# Antibody substitutions against a bacterial UPF0033 domain-containing protein

The target is a bacterial UPF0033 domain-containing protein: MTEEQLDVKGLLCPMPVIRTQNRVKTLAAGQRLRVVGTDPGMLNDIPAWCRINGHRLVVAERNGGEIVVVMEVGLDG

The starting antibody Fv, numbered sequentially along each chain, is: VH: DVQLQESGPSLVKPSQTLSLTCSVTGDSIRRRLWSWIRKFPGNRLEYMGYVKNYGKTYYNPSLKSRISITRDTSKNQYYLDLNSVTTEDTATYYCANNNEAYWGQGTLVTVSA VL: DIVLTQSPATLSVTPGNSVSLSCRASQSVSRNLHWYQQKSHESPRLLIKFASESVSGIPSRFSGSGSGTDFTLSINSVETEDFGMYFCQQSKKQPPTFGGGTKLEIK

All structures and binding outcomes here come from computational prediction, not measurement.

## Round 1: heavy-chain Arg31Ile

Arg31Ile in CDR-H1 is predicted to impair binding severely. The arginine lies against target Leu75 and hydrogen-bonds to its backbone, which isoleucine's side chain cannot do. The variant has no reliable pose.

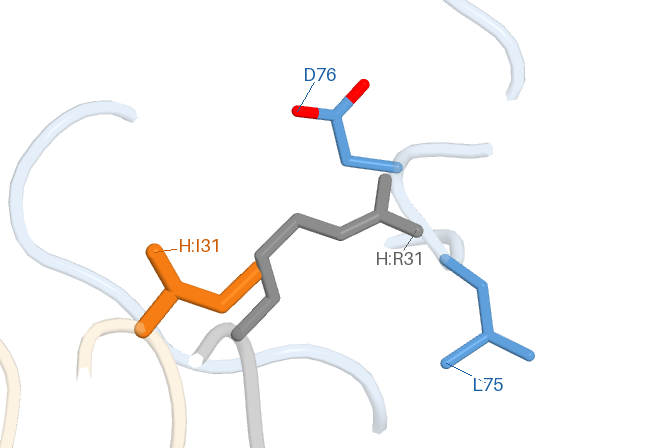
Heavy-chain Arg31Ile near target Leu75 and Asp76, with the old side chain gray, the new one orange and target residues blue. These views use one predicted model apiece and draw its polar contacts as dashes; only those that persist from model to model count as bonds in the text.

## Round 2: light-chain Phe50Ile

With Phe50Ile in CDR-L2, predicted affinity decreases sharply. The ring rests on target Met1 and Arg32, and the isoleucine variant cannot be docked with confidence. A flat aromatic face probably suits these long side chains better than a branched one.

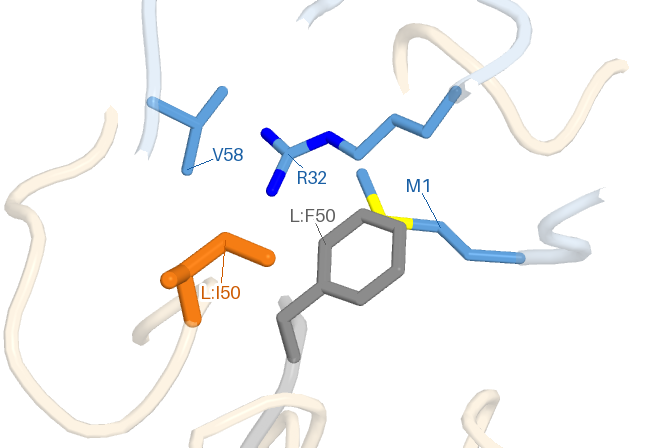
Light-chain Phe50Ile near target Met1, Arg32 and Val58.

## Round 3: heavy-chain Trp34Ser

Trp34Ser in CDR-H1 is predicted to improve binding and is carried forward. Neither residue makes lasting contact with the target, although heavy-chain Lys56 now reaches target Thr26. The effect is presumably indirect, and the contacts do little to explain it.

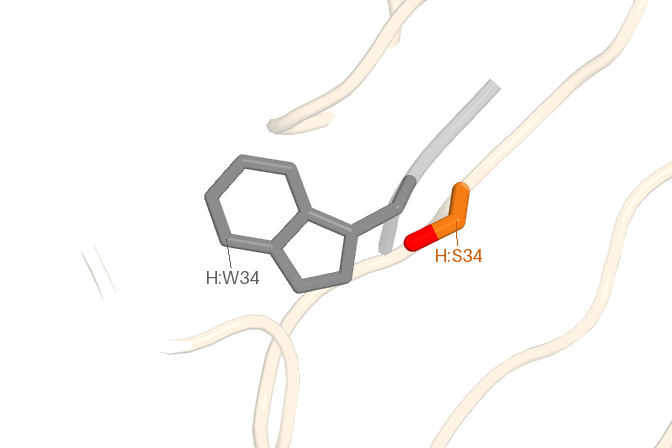
Heavy-chain Trp34Ser, with no target residue close enough to draw.

## Round 4: heavy-chain Leu33Ile and Lys52Asn, light-chain Asn32Leu and Phe50His

This combination is far inferior by the score to the best design so far and yields no dependable pose. Heavy-chain Leu33 had touched target Gln31, while Lys52 paired with target Glu4 and hydrogen-bonded to Thr26 and Gln31. Light-chain Asn32 only grazed target Glu3, and Phe50 covered Met1 and Arg32. No single substitution can be blamed.

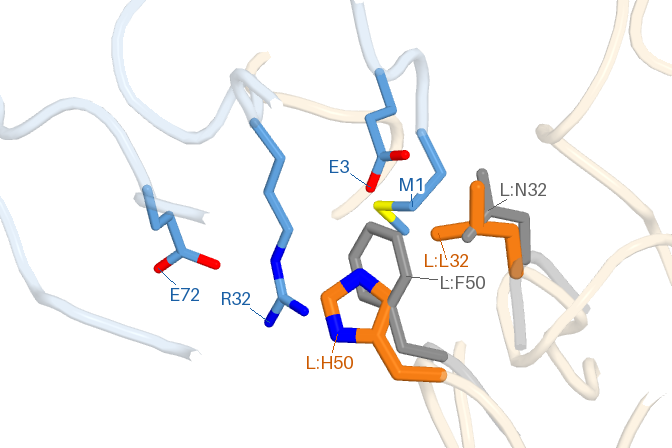
Light-chain Phe50His and Asn32Leu, laid onto the earlier pose, near target Met1, Glu3, Arg32 and Glu72.

## Round 5: heavy-chain Lys52Met, Asn53Arg and Asn99Gln, light-chain Phe50Trp

This variant is predicted to bind more tightly, and all four substitutions stay. In CDR-H2, Met52 trades lysine's polar bonds for nonpolar contact with target Leu27, Ala28 and Gln31, while heavy-chain Lys56 takes over the salt bridge to target Glu4. Heavy-chain Arg53 gives up a hydrogen bond to the target Leu27 backbone and only brushes that region.

In CDR-H3, Gln99 bonds to the backbone of target Thr2, where asparagine bonded to Ala29. The larger light-chain Trp50 keeps target Met1 and Arg32 and adds Glu3. The credit belongs to the set.

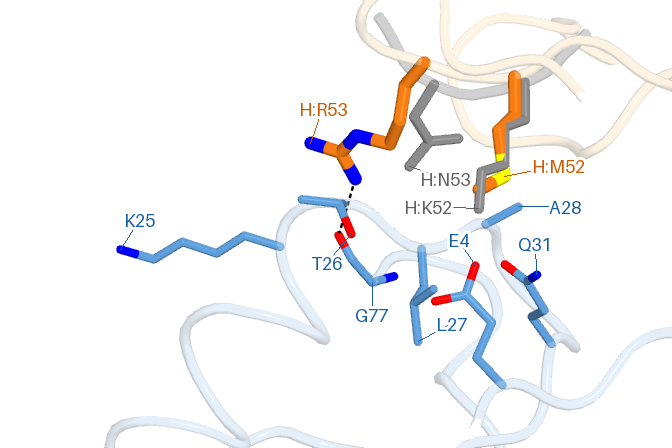
Heavy-chain Lys52Met and Asn53Arg near target Glu4, Thr26, Leu27, Ala28 and Gln31.

## Round 6: heavy-chain Leu33Arg, Met52Ile and Arg53Gln, light-chain Trp50Phe

Together these are predicted to be very damaging, and no trustworthy complex emerges. Heavy-chain Leu33 had rested on target Thr2, Met52 on Leu27, Ala28 and Gln31, and Arg53 had little contact to lose. Light-chain Phe50 supported a pose in earlier designs, so suspicion falls more on the heavy chain.

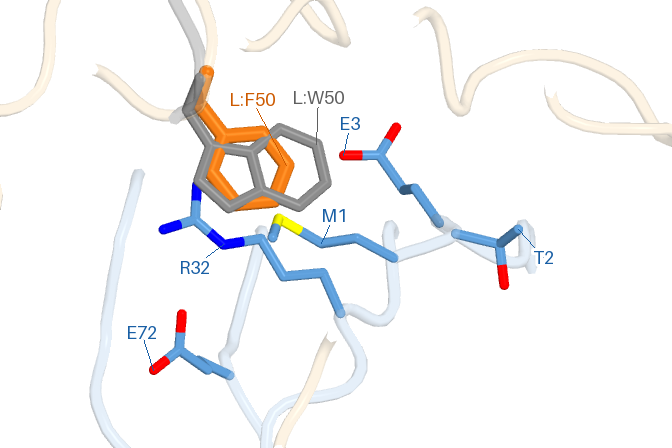
Light-chain Trp50Phe near target Met1, Glu3 and Arg32.

## Round 7: heavy-chain Leu33Lys, Tyr50Trp and Lys56Ser, light-chain Asn32Asp

Predicted affinity falls steeply with this set. Heavy-chain Lys33 and Trp50 both keep contact with target Thr2, but Ser56 loses the salt bridge to Glu4. Light-chain Asp32 replaces a hydrogen bond to target Glu3 with like-charge repulsion. Both changes plausibly suit this acidic strand poorly, though neither is isolated.

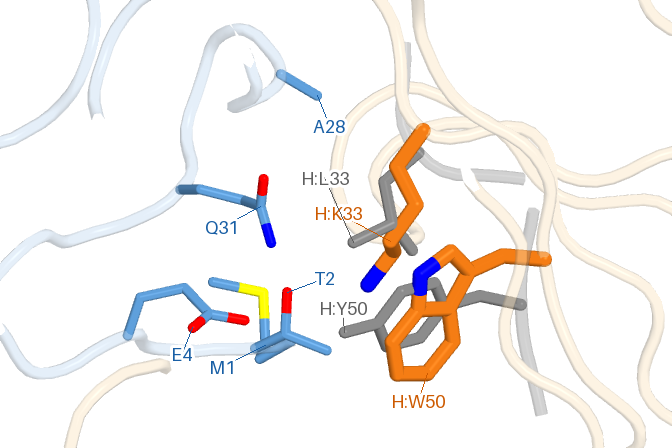
Heavy-chain Leu33Lys and Tyr50Trp near target Thr2, Glu4, Ala28 and Gln31.

## Round 8: heavy-chain Glu100Lys

The Glu100Lys variant, altered in CDR-H3, is predicted to bind more weakly. Glutamate hydrogen-bonds to the backbone of target Met1, whereas lysine finds no stable partner. An acid probably suits the positively charged amino terminus there.

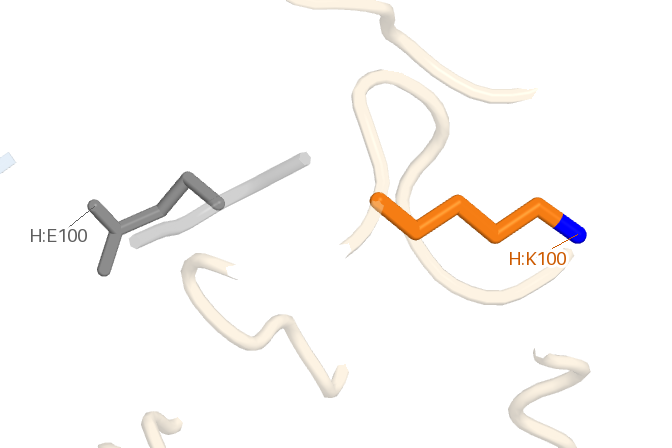
Heavy-chain Glu100Lys, with the old binder laid onto the new pose and no target residue close enough to draw.

## Round 9: light-chain Glu53Met

Glu53Met in CDR-L2 is predicted to be advantageous and joins the best design so far. Salt bridges to target Arg32 and Arg56 disappear, and methionine only skims those residues. Elsewhere, heavy-chain Leu33 gains target Ala28, Tyr47 meets Thr2, and Tyr50 hydrogen-bonds to Glu4 as Lys56 lets go of it. The benefit may come from this resettling, since the local contacts do not account for it.

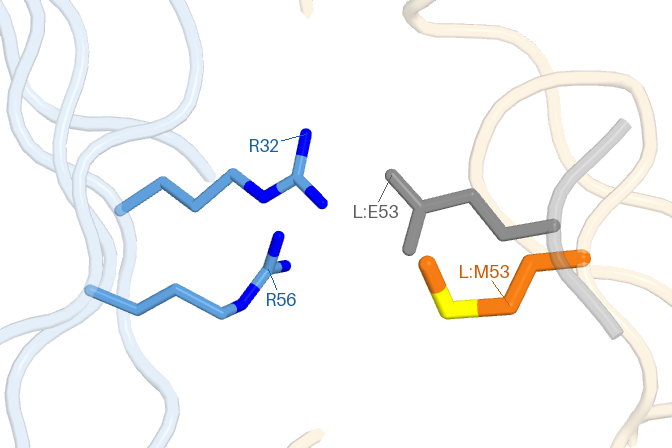
Light-chain Glu53Met near target Arg32 and Arg56.

## Round 10: heavy-chain Met52Lys

Met52Lys is predicted to be tolerated, with essentially no change, so methionine stays. Methionine lies against target Glu4, Leu27 and Gln31, while lysine forms a salt bridge with Glu4 and a hydrogen bond to Thr26. Both reach Leu27, suggesting that a long, flexible side chain matters more than charge.

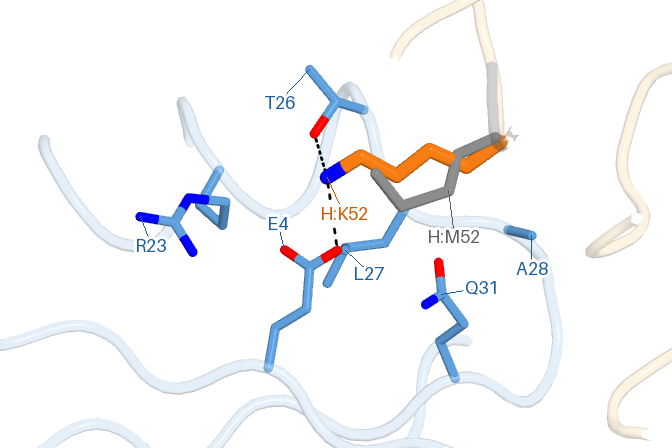
Heavy-chain Met52Lys near target Glu4, Thr26, Leu27 and Gln31.

## Round 11: light-chain Gln89Val

Gln89Val in CDR-L3 is predicted to impair binding greatly. Glutamine hydrogen-bonds to the target Met1 backbone, and the short, nonpolar valine makes no lasting contact. Light-chain Ser91 picks up a bond to Met1, apparently without compensating, and heavy-chain Leu33 slips off target Ala28 and Gln31.

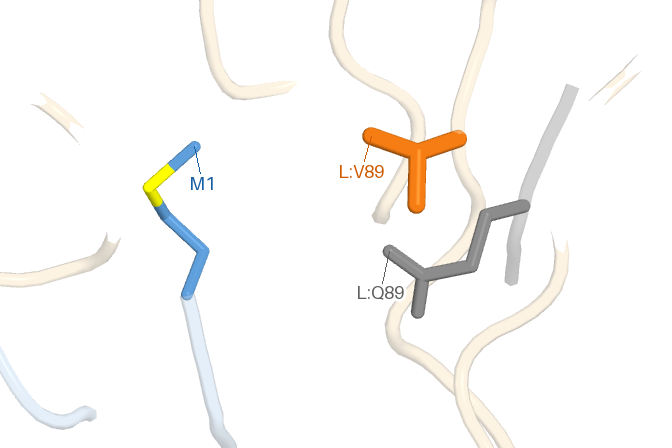
Light-chain Gln89Val near target Met1.

## Round 12: light-chain Trp50Glu

By the score, Trp50Glu is far inferior. Glutamate could in principle pair with target Arg32, but without the ring covering that residue and Met1, no convincing pose forms. As with isoleucine earlier, the missing aromatic surface is the likely cause.

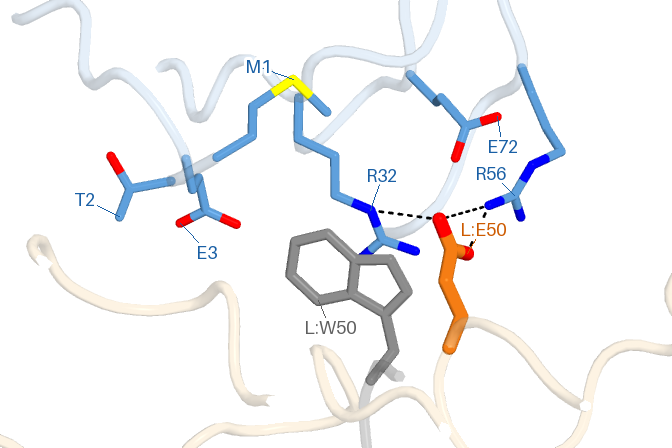
Light-chain Trp50Glu near target Met1, Glu3, Arg32 and Arg56.

## Round 13: heavy-chain Tyr50Lys

Predicted affinity decreases drastically with Tyr50Lys in CDR-H2. Tyrosine both rests on target Thr2 and hydrogen-bonds to Glu4. Lysine offers a complementary charge but no ring, which may be why the variant has no reliable placement.

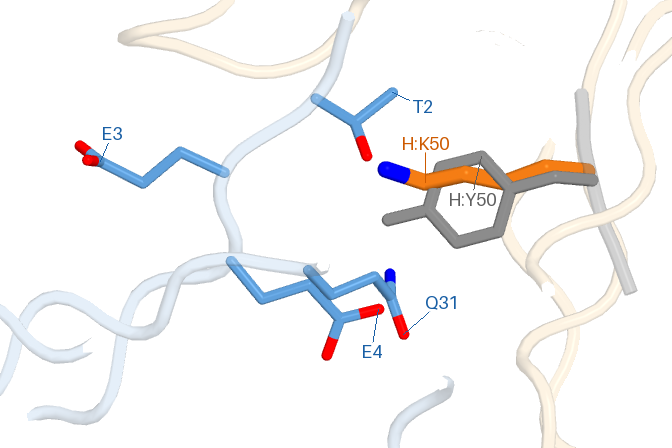
Heavy-chain Tyr50Lys, laid onto the earlier pose, near target Thr2, Glu3, Glu4 and Gln31.

## Round 14: heavy-chain Arg32Thr, Tyr50Phe and Met52Ile, light-chain Asn32Gln

This variant is predicted to bind far more weakly, and its pose is uncertain. Heavy-chain Arg32 had only marginal contact, but Phe50 lacks the hydroxyl that bonded to target Glu4, and Ile52 puts a branched side chain where methionine met Leu27. Light-chain Gln32 lengthens the amide that bonded to target Glu3. Their effects cannot be separated.

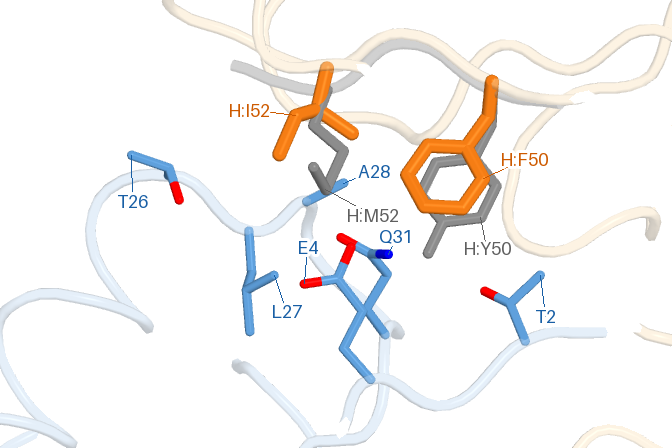
Heavy-chain Met52Ile and Tyr50Phe, laid onto the earlier pose, near target Thr2, Glu4, Leu27 and Gln31.

## Round 15: heavy-chain Leu33Arg

On its own, Leu33Arg in CDR-H1 is predicted to be highly damaging. Leucine nestles among target Thr2, Ala28 and Gln31, where a long, charged side chain probably fits badly, and no credible pose remains. This substitution may have sufficed to spoil round 6.

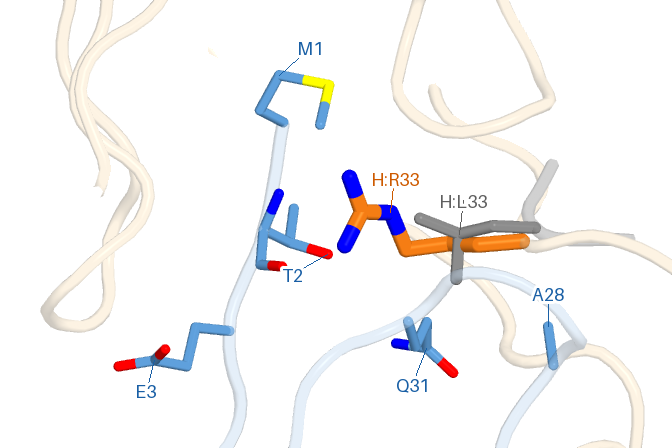
Heavy-chain Leu33Arg, laid onto the earlier pose, near target Thr2, Ala28 and Gln31.

## Round 16: heavy-chain Leu33Gly

Leu33Gly is predicted to impair binding heavily. Glycine leaves nothing to fill the space between target Thr2, Ala28 and Gln31, and the complex cannot be modelled confidently. Avoiding bulk and charge seems insufficient here.

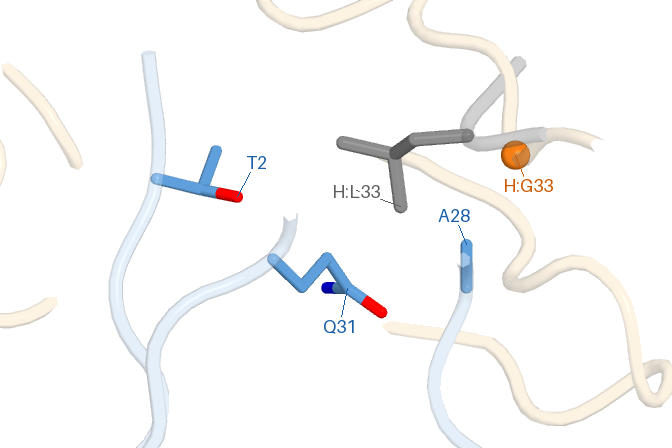
Heavy-chain Leu33Gly, laid onto the earlier pose, near target Thr2, Ala28 and Gln31.

## Round 17: heavy-chain Leu33Glu

Leu33Glu brings a large decrease in predicted affinity, again without a dependable pose. Glutamate is near leucine's size but would bury a charge against target Thr2, Ala28 and Gln31. The site appears to need a nonpolar side chain of leucine's shape.

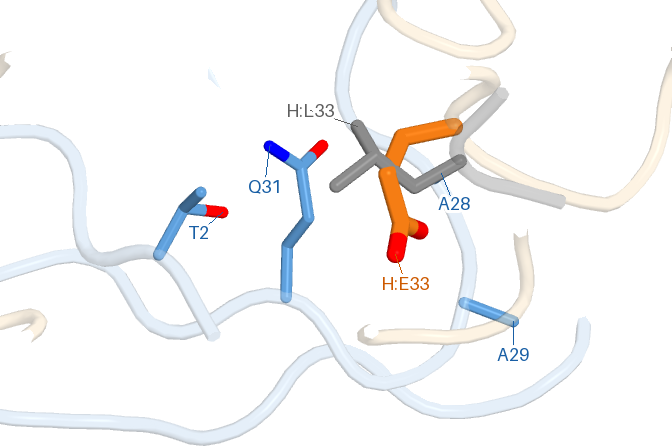
Heavy-chain Leu33Glu, laid onto the earlier pose, near target Thr2, Ala28, Ala29 and Gln31.

## The final design

The best design overall is that of round 9, carrying heavy-chain Trp34Ser, Lys52Met, Asn53Arg and Asn99Gln with light-chain Phe50Trp and Glu53Met. It has a confidently modelled interface and is predicted to bind far more tightly than the start.

Its sequence is: VH: DVQLQESGPSLVKPSQTLSLTCSVTGDSIRRRLSSWIRKFPGNRLEYMGYVMRYGKTYYNPSLKSRISITRDTSKNQYYLDLNSVTTEDTATYYCANNQEAYWGQGTLVTVSA VL: DIVLTQSPATLSVTPGNSVSLSCRASQSVSRNLHWYQQKSHESPRLLIKWASMSVSGIPSRFSGSGSGTDFTLSINSVETEDFGMYFCQQSKKQPPTFGGGTKLEIK

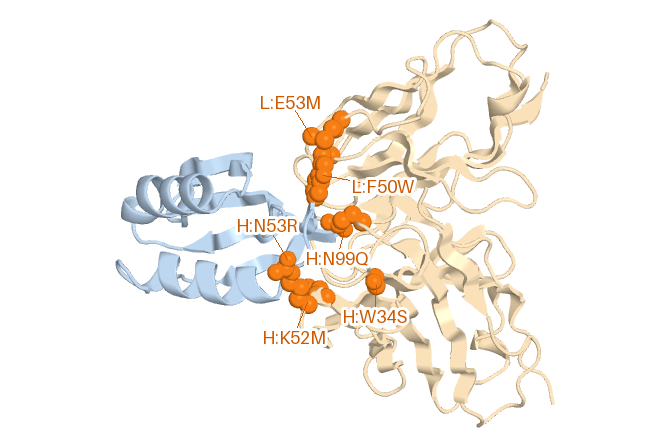
The final complex, with the target pale blue, the binder pale orange and side chains that differ from the start as orange spheres.

## What this target wants from a binder

The predictions favor enclosing the target's amino terminus. Light-chain Gln89 and heavy-chain Glu100 supply polar partners for the Met1 backbone, while a large aromatic at light-chain position 50 covers target Met1 and Arg32. Along the adjoining target strand, heavy-chain Gln99 bonds to Thr2, light-chain Asn32 to Glu3 and heavy-chain Tyr50 to Glu4.

Around target Thr26 to Gln31, they favor heavy-chain Leu33, Arg31 and a long, flexible methionine or lysine at position 52. Away from the contacts, serine is preferred over tryptophan at heavy-chain position 34.

They disfavor charge or glycine at heavy-chain position 33, loss of the ring at position 50 in either chain, a positive charge at heavy-chain position 100, valine at light-chain position 89 and, less certainly, an acid facing target Glu3. Salt bridges to target Arg32 and Arg56 appear dispensable.